Scientist: The target is the SAM domain of human sterile alpha motif domain-containing protein 5: MCTNIVYEWLKALQLPQYAESFVDNGYDDLEVCKQIGDPDLDAIGVLAPAHRRRILEAVRRLREQ

The starting antibody Fv, numbered sequentially along each chain, is: VH: QVQLVQSGAEVKKPGASVKVSCKASGYTFTEYYMEWVRQAPRQGLEWMGEIDPDEGDARLNQKFKDRVTMTRDTSTSTVYMELSSLRSEDTAVYYCAREDFRLGLDYWGQGTLVTVSS VL: DIVMTQTPLSLSVTPGQPASISCRSSQSLDPLFVLEQLYWYLHKPGQPPQLLIYEVSNRASGVPDRFSGSGSGTDFTLKISRVEAEDVGVYYCMQSLELPLTFGGGTKVEIK

Folding the sequences together gives this model.
Amino acid sequence: MCTNIVYEWLKALQLPQYAESFVDNGYDDLEVCKQIGDPDLDAIGVLAPAHRRRILEAVRRLREQ
Amino acid sequence: QVQLVQSGAEVKKPGASVKVSCKASGYTFTEYYMEWVRQAPRQGLEWMGEIDPDEGDARLNQKFKDRVTMTRDTSTSTVYMELSSLRSEDTAVYYCAREDFRLGLDYWGQGTLVTVSS
Amino acid sequence: DIVMTQTPLSLSVTPGQPASISCRSSQSLDPLFVLEQLYWYLHKPGQPPQLLIYEVSNRASGVPDRFSGSGSGTDFTLKISRVEAEDVGVYYCMQSLELPLTFGGGTKVEIK
Repeated sequence: MCTNIVYEWLKALQLPQYAESFVDNGYDDLEVCKQIGDPDLDAIGVLAPAHRRRILEAVRRLREQ
Repeated sequence: QVQLVQSGAEVKKPGASVKVSCKASGYTFTEYYMEWVRQAPRQGLEWMGEIDPDEGDARLNQKFKDRVTMTRDTSTSTVYMELSSLRSEDTAVYYCAREDFRLGLDYWGQGTLVTVSS
Repeated sequence: DIVMTQTPLSLSVTPGQPASISCRSSQSLDPLFVLEQLYWYLHKPGQPPQLLIYEVSNRASGVPDRFSGSGSGTDFTLKISRVEAEDVGVYYCMQSLELPLTFGGGTKVEIK
């Protein structure tokens, strides 16, 4: 089975524990992940402030590309 | 302004433990992981581990896993690194550093010299 | 663990001349859609390490423009276009793609 691109992205952020929840909530490719904001992180279950900050910064970086 | 202030130098005997503190100020303590990096004399930089200051969870370099404990106190914005079963090879300067995803280890404490000698 | 190999181990540089430091990783730091997590630090005598370059090529705040970073994949370079006395110290590359975070062995830069 091919490795999910969102899993590889989260692994590079050292947050692979969220990969299943991202996919289960419909964030299963990086284009969709570009839309993530605070309400989406609440739904995914990313509650730790450091994790939220890391993911939101990474999303900003995806948008810049 | 971000500041990380570490506890003072320690002299220990082999087999003892040392606990180094790192007090953070100038930013929201729970929003950034804190890293610990050491440098033994005439050696390079070696990562020891990191702690999530919000949940208190630590991720440790396997080299030190059984000897290192990392904790924090959110009420004082302070992280702690405790290294047990000290050996002479553990003589080093120990640094705390704030981790930013983009900037890496962007702010460092002043360092704490730990000397292990008979 | 990702091994970071720096060359040379030391440089002795005439003031005003260029210097170049190489960092090679044991595996690619070039993720398909995530920025390369490669950093350069300077450890000056009597000071904690300081960030020079983040994400391969971006200068940290306050770092002079004579410092530049480049590279991709497994090969990265830090260049100092004109070495000054204040640039003396040990330079380290670091990767943050995987834990443990790993540093290169260091490159000592001296003035001659």

Colleague: Every structure and outcome here is a prediction, not a measurement.

Scientist: Take light chain (LC) valine 34 to leucine, leucine 35 to proline and glutamine 37 to arginine. LC Val34 has no lasting contact, LC Leu35 rests on target Arg61, and LC Gln37 hydrogen-bonds to target Ala12's backbone. For binding, is this mutant an upgrade or a downgrade?

Colleague: A predicted upgrade, making it the running best. LC Leu34 reaches target Trp9, Ala12, Leu13 and Ala58, LC Pro35 keeps the Arg61 contact, and LC Arg37 approaches like-charged target Arg54. Covering that hydrophobic patch may help, though no substitution is isolated.

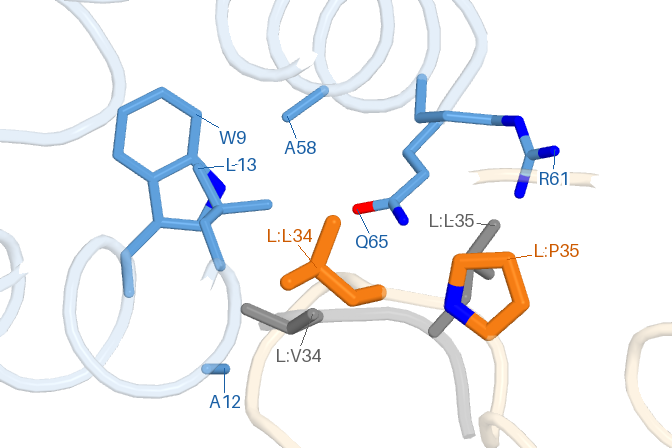
LC valine 34 to leucine and leucine 35 to proline near target Trp9, Leu13 and Arg61, with old side chains gray, new ones orange and target residues blue. Only one of the repeated predictions is pictured each time, with dashes for its possible hydrogen bonds; some don't hold up in repeat predictions, and the text doesn't count them.

Scientist: In the heavy chain (HC), Glu31 touches target Arg53 and Glu55 touches target Ala48. In what direction, if any, would changing both to aspartate move binding?

Colleague: Downward, in the prediction. HC Asp31 keeps only its backbone hydrogen bond to Arg53, and HC Asp55 loses contact. The charges are unchanged, so shorter reach is a plausible cause.

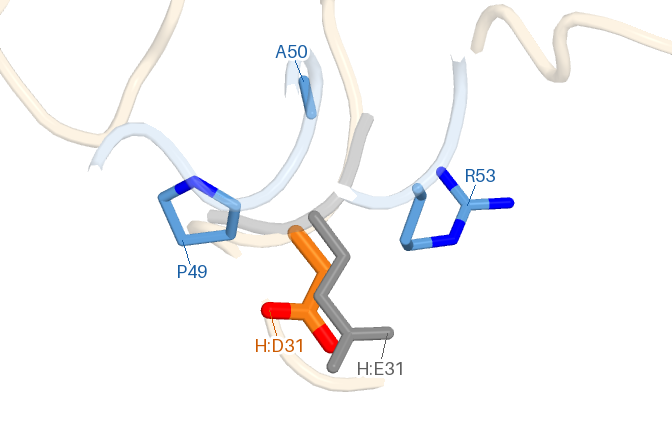
HC glutamate 31 to aspartate near target Pro49, Ala50 and Arg53.

Scientist: HC Phe101 lies against target Leu13 and Arg54, HC Thr30 grazes target Pro49 and Ala50, and LC Glu98 grazes target Gln14. Briefly, how do HC threonine 30 to tryptophan, HC phenylalanine 101 to tryptophan and LC glutamate 98 to asparagine change binding?

Colleague: They erode predicted binding. HC Trp101 adds target Gln14 and the other two stay peripheral, but HC Glu99 loses its salt bridge to target Arg54. The added bulk may unsettle neighboring residues.

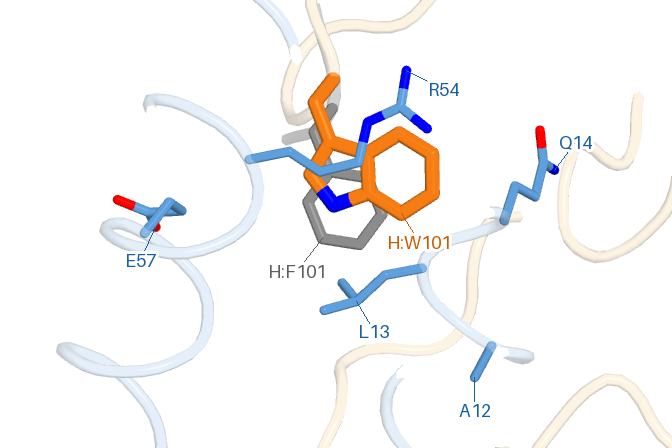
HC phenylalanine 101 to tryptophan near target Leu13, Gln14 and Arg54.

Scientist: LC Leu32 touches target Ile5. Is leucine 32 to proline likely to make the binder stickier?

Colleague: Yes, it is predicted to be stickier and becomes the running best. LC Pro32 touches both target Ile5 and Glu8. Proline restricts the backbone, which may hold this loop in a suitable shape.

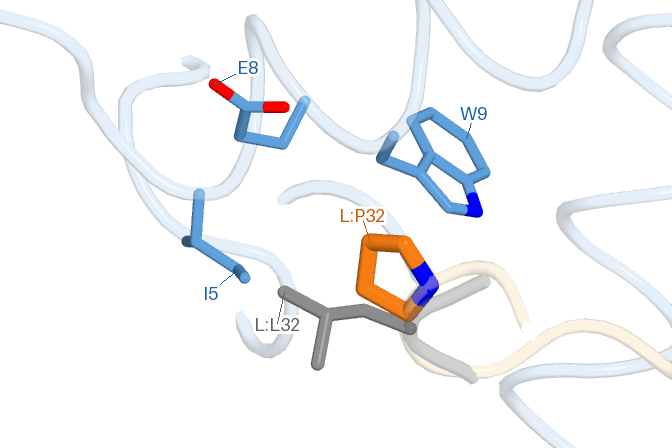
LC leucine 32 to proline near target Ile5, Glu8 and Trp9.

Scientist: HC Tyr33 touches target Ala50 and hydrogen-bonds to His51, while HC Arg102 leans on target Arg61 near Arg60. Would you expect tyrosine 33 to leucine with arginine 102 to glutamate to help engagement?

Colleague: No, modelled engagement seems unaffected. HC Glu102 forms a salt bridge with target Arg61 but approaches negative Glu57, and HC Leu33 loses target His51. Gains and losses may cancel.

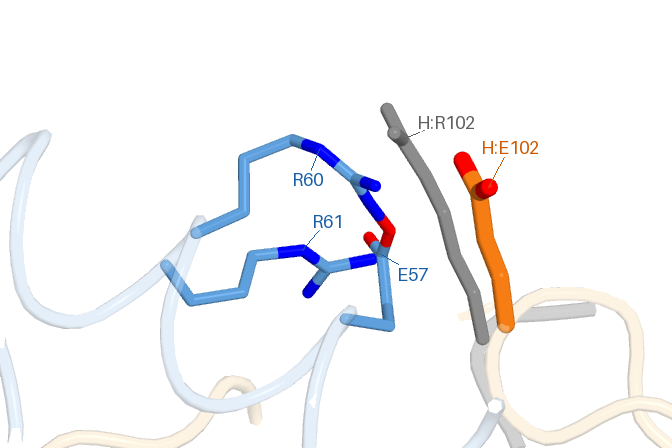
HC arginine 102 to glutamate near target Glu57, Arg60 and Arg61.

Scientist: Consider HC tyrosine 32 to arginine, HC arginine 102 to glutamine and LC proline 32 to asparagine. The tyrosine rests against target Arg53 and hydrogen-bonds to it. Should this mutant bind worse than the running best?

Colleague: Yes, far worse by prediction. HC Arg32 puts positive charge against target Arg53, LC Asn32 loses target Ile5 and Glu8, and HC Gln102 still touches target Arg61. Repulsion and a looser LC loop could both contribute.

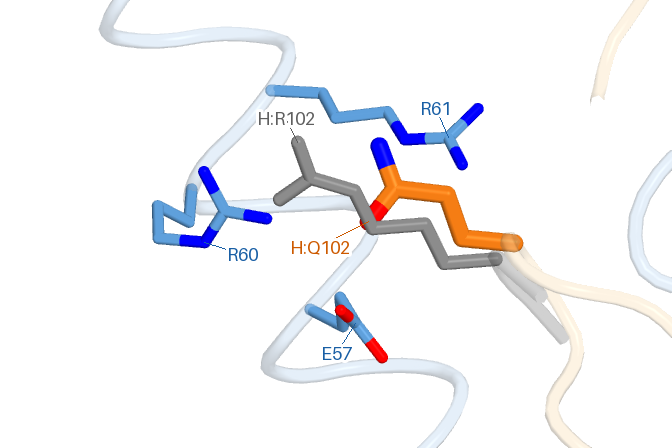
HC arginine 102 to glutamine near target Glu57, Arg60 and Arg61.

Scientist: Next are HC aspartate 57 to threonine, HC arginine 102 to lysine and LC glutamate 98 to tyrosine. The aspartate has no stable target contact. Upgrade or downgrade?

Colleague: Neither; a predicted sideways move. HC Thr57 and LC Tyr98 make little or no contact, and HC Lys102 keeps a positive charge near target Arg61, so the interface chemistry probably changes little.

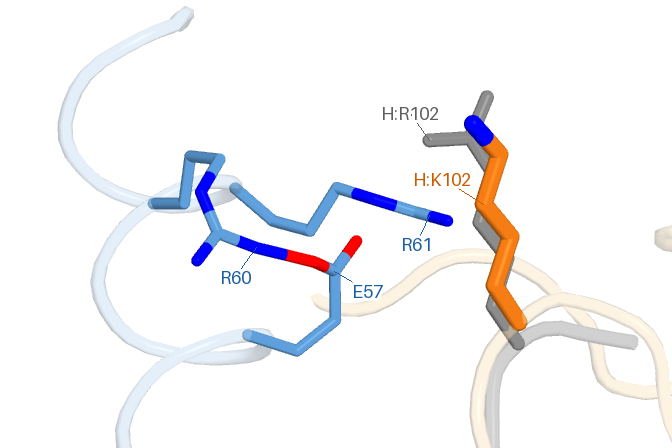
HC arginine 102 to lysine near target Glu57, Arg60 and Arg61.

Scientist: Which way would HC arginine 102 to histidine alone, beside target Arg60 and Arg61, move binding?

Colleague: Computed binding stays put. HC His102 hydrogen-bonds to target Arg54's backbone and touches target Glu57, Ala58 and Arg61. HC Glu99 loses its salt bridge, however, and the added contacts bring no evident net benefit.

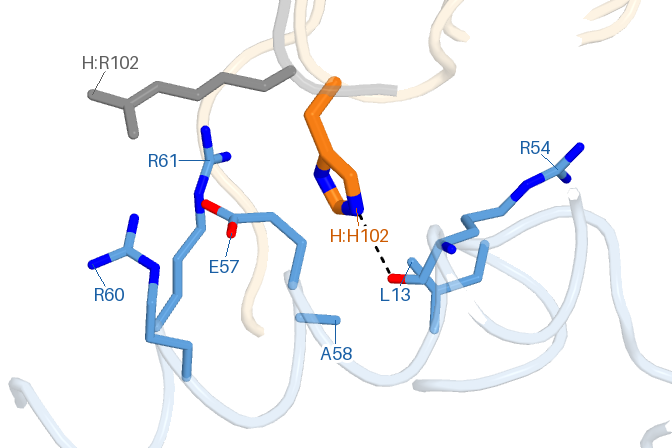
HC arginine 102 to histidine near target Arg54, Glu57, Ala58 and Arg61.

Scientist: How does HC aspartate 57 to threonine with LC proline 35 to valine change binding? Only the proline has a steady partner, target Arg61.

Colleague: It sharply erodes predicted binding. The antibody sits differently, with LC Val35's backbone hydrogen-bonding to target Asp38 and HC Thr57 still unengaged. That threonine is tolerated in an earlier mutant, so suspicion falls on the valine, which may reshape the loop.

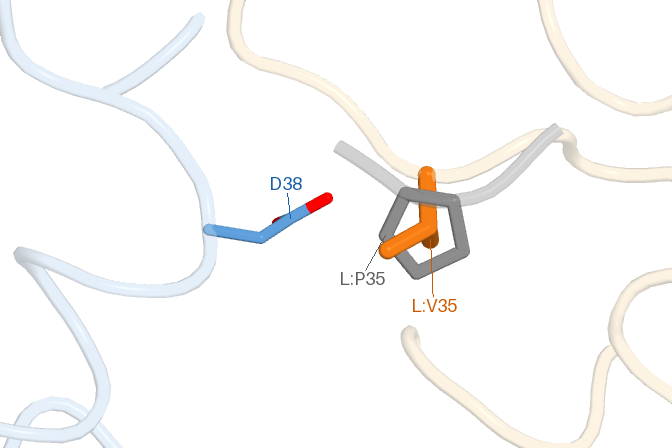
LC proline 35 to valine near target Asp38, with the old binder laid onto the new pose.

Scientist: Would HC aspartate 54 to serine, HC arginine 102 to proline and LC serine 96 to alanine help engagement? HC Asp54 touches target Pro49, and LC Ser96's backbone hydrogen-bonds to target Gln14.

Colleague: No, predicted engagement seems unaffected. Both contacts survive, and HC Pro102 touches target Arg61. A backbone bond needs no serine hydroxyl, which probably explains why alanine serves.

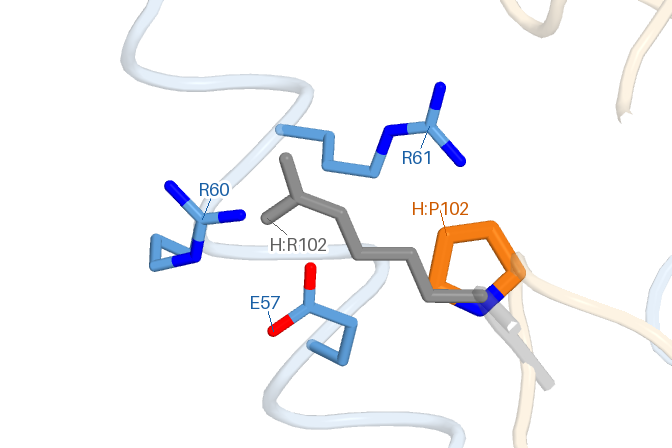
HC arginine 102 to proline near target Glu57, Arg60 and Arg61.

Scientist: HC Arg59 hydrogen-bonds to target Gln14's backbone and sits near target Arg54. Should arginine 59 to threonine bind worse than the running best?

Colleague: No, about the same by prediction. HC Thr59 has no lasting contact, so relief from repulsion may offset the lost bond.

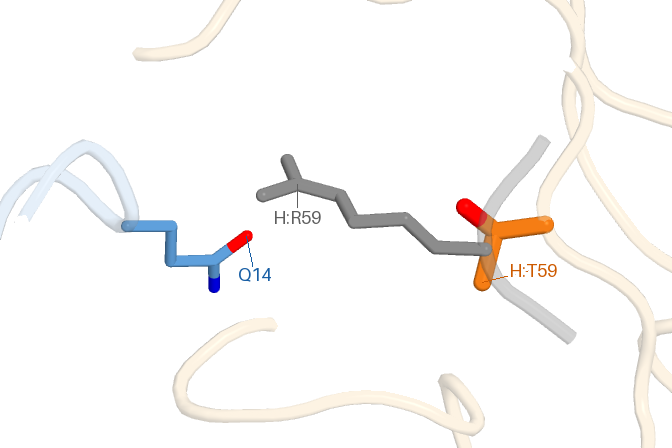
HC arginine 59 to threonine near target Gln14.

Scientist: HC Asp52 only brushes target Ala48 and His51. Is aspartate 52 to serine an upgrade or a downgrade?

Colleague: A predicted downgrade. HC Ser52 brushes those residues plus target Ala50, and its neighbors gain contacts, so the contacts don't explain it well. Perhaps the negative charge matters near this basic surface.

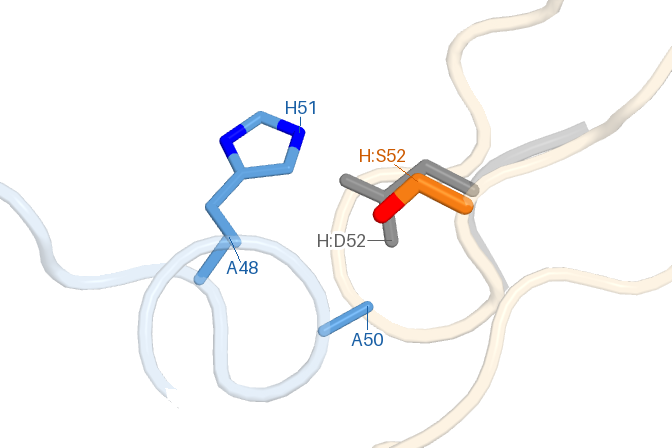
HC aspartate 52 to serine near target Ala48, Ala50 and His51.

Scientist: LC Pro31 rests on target Ala12. In what direction would LC proline 31 to valine, with HC aspartate 54 to serine and HC arginine 102 to lysine, move binding?

Colleague: In neither direction, as modelled. LC Val31 loses contact, while HC Ser54 and Lys102 keep target Pro49 and Arg61 respectively. This proline appears dispensable in this combination.

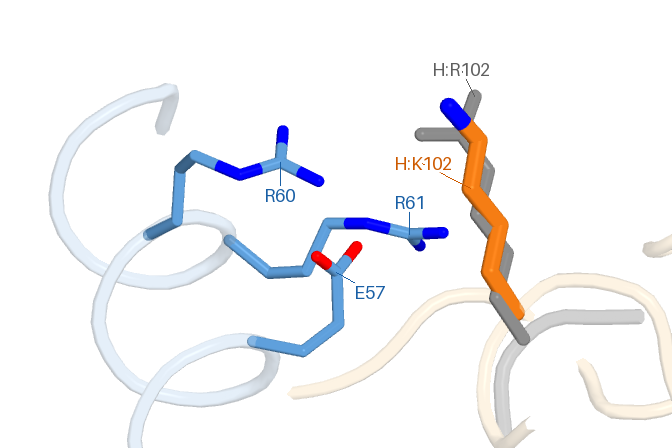
HC arginine 102 to lysine near target Glu57, Arg60 and Arg61.

Scientist: Are HC threonine 30 to leucine, HC glutamate 99 to tyrosine and LC glutamate 98 to tyrosine likely to make it stickier? HC Glu99 pairs with target Arg54, while the others are peripheral.

Colleague: No, predicted binding is about unchanged. HC Leu30 and LC Tyr98 stay peripheral. HC Tyr99 lies against target Arg54, so aromatic packing may stand in for the salt bridge.

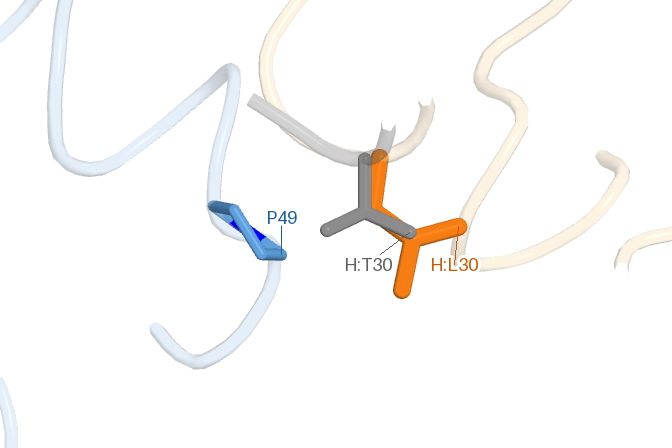
HC threonine 30 to leucine near target Pro49.

Scientist: Would you expect HC tyrosine 33 to phenylalanine with HC arginine 102 to lysine to help engagement? The tyrosine hydrogen-bonds to target His51, and the arginine leans on target Arg61.

Colleague: Yes, it is predicted to help and becomes the running best. HC Phe33 gives up the hydrogen bond but touches target Ala50, His51 and Arg54. HC Lys102 leaves target Arg61 while staying near Arg60. Earlier mutants with that lysine are neutral, suggesting that the ring's fit matters, though phenylalanine is never tried alone.

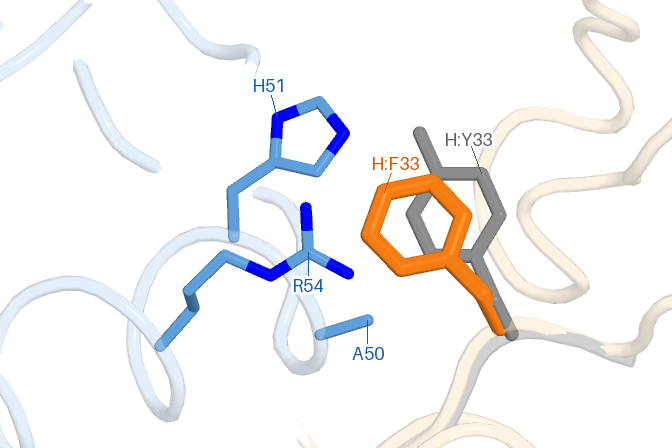
HC tyrosine 33 to phenylalanine near target Ala50, His51 and Arg54.

Scientist: Which design is best overall?

Colleague: That one, with predicted binding far better than the start. It carries LC Pro32, Leu34, Pro35 and Arg37, plus HC Phe33 and Lys102: VH: QVQLVQSGAEVKKPGASVKVSCKASGYTFTEYFMEWVRQAPRQGLEWMGEIDPDEGDARLNQKFKDRVTMTRDTSTSTVYMELSSLRSEDTAVYYCAREDFKLGLDYWGQGTLVTVSS VL: DIVMTQTPLSLSVTPGQPASISCRSSQSLDPPFLPERLYWYLHKPGQPPQLLIYEVSNRASGVPDRFSGSGSGTDFTLKISRVEAEDVGVYYCMQSLELPLTFGGGTKVEIK

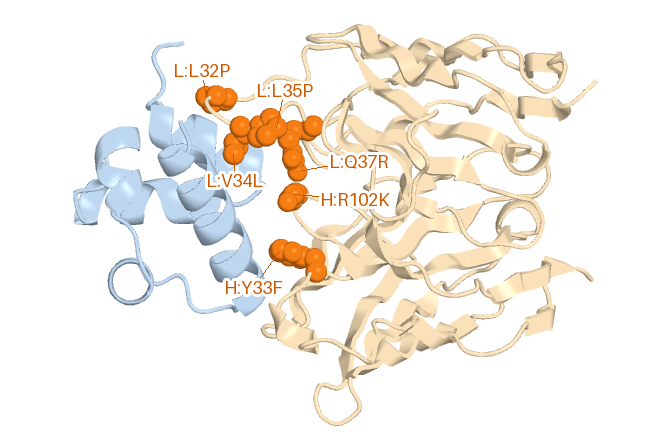
The final complex, with the target pale blue, the binder pale orange and side chains that differ from the start as orange spheres.

Scientist: What does this target want from a binder?

Colleague: The predictions favor hydrophobic LC Phe33 and Leu34 over target Ile5, Trp9, Leu13, Leu30, Ala58 and Leu62, flanked by prolines at LC 32 and 35. Around target Arg53 and Arg54, they favor aromatic rings, from HC Tyr32, Phe33 and Phe101, and acids, from HC Asp100 and Glu99, though the latter seems replaceable. Target Gln14 is held largely through backbone hydrogen bonds, and HC 102 accepts varied side chains.

They also favor keeping HC Asp52 beside target His51. With less certainty, because the substitutions come in groups, they argue against shortening HC Glu31 and Glu55 together, putting tryptophans at HC 30 and 101, placing positive charge against target Arg53, or giving up either flanking LC proline.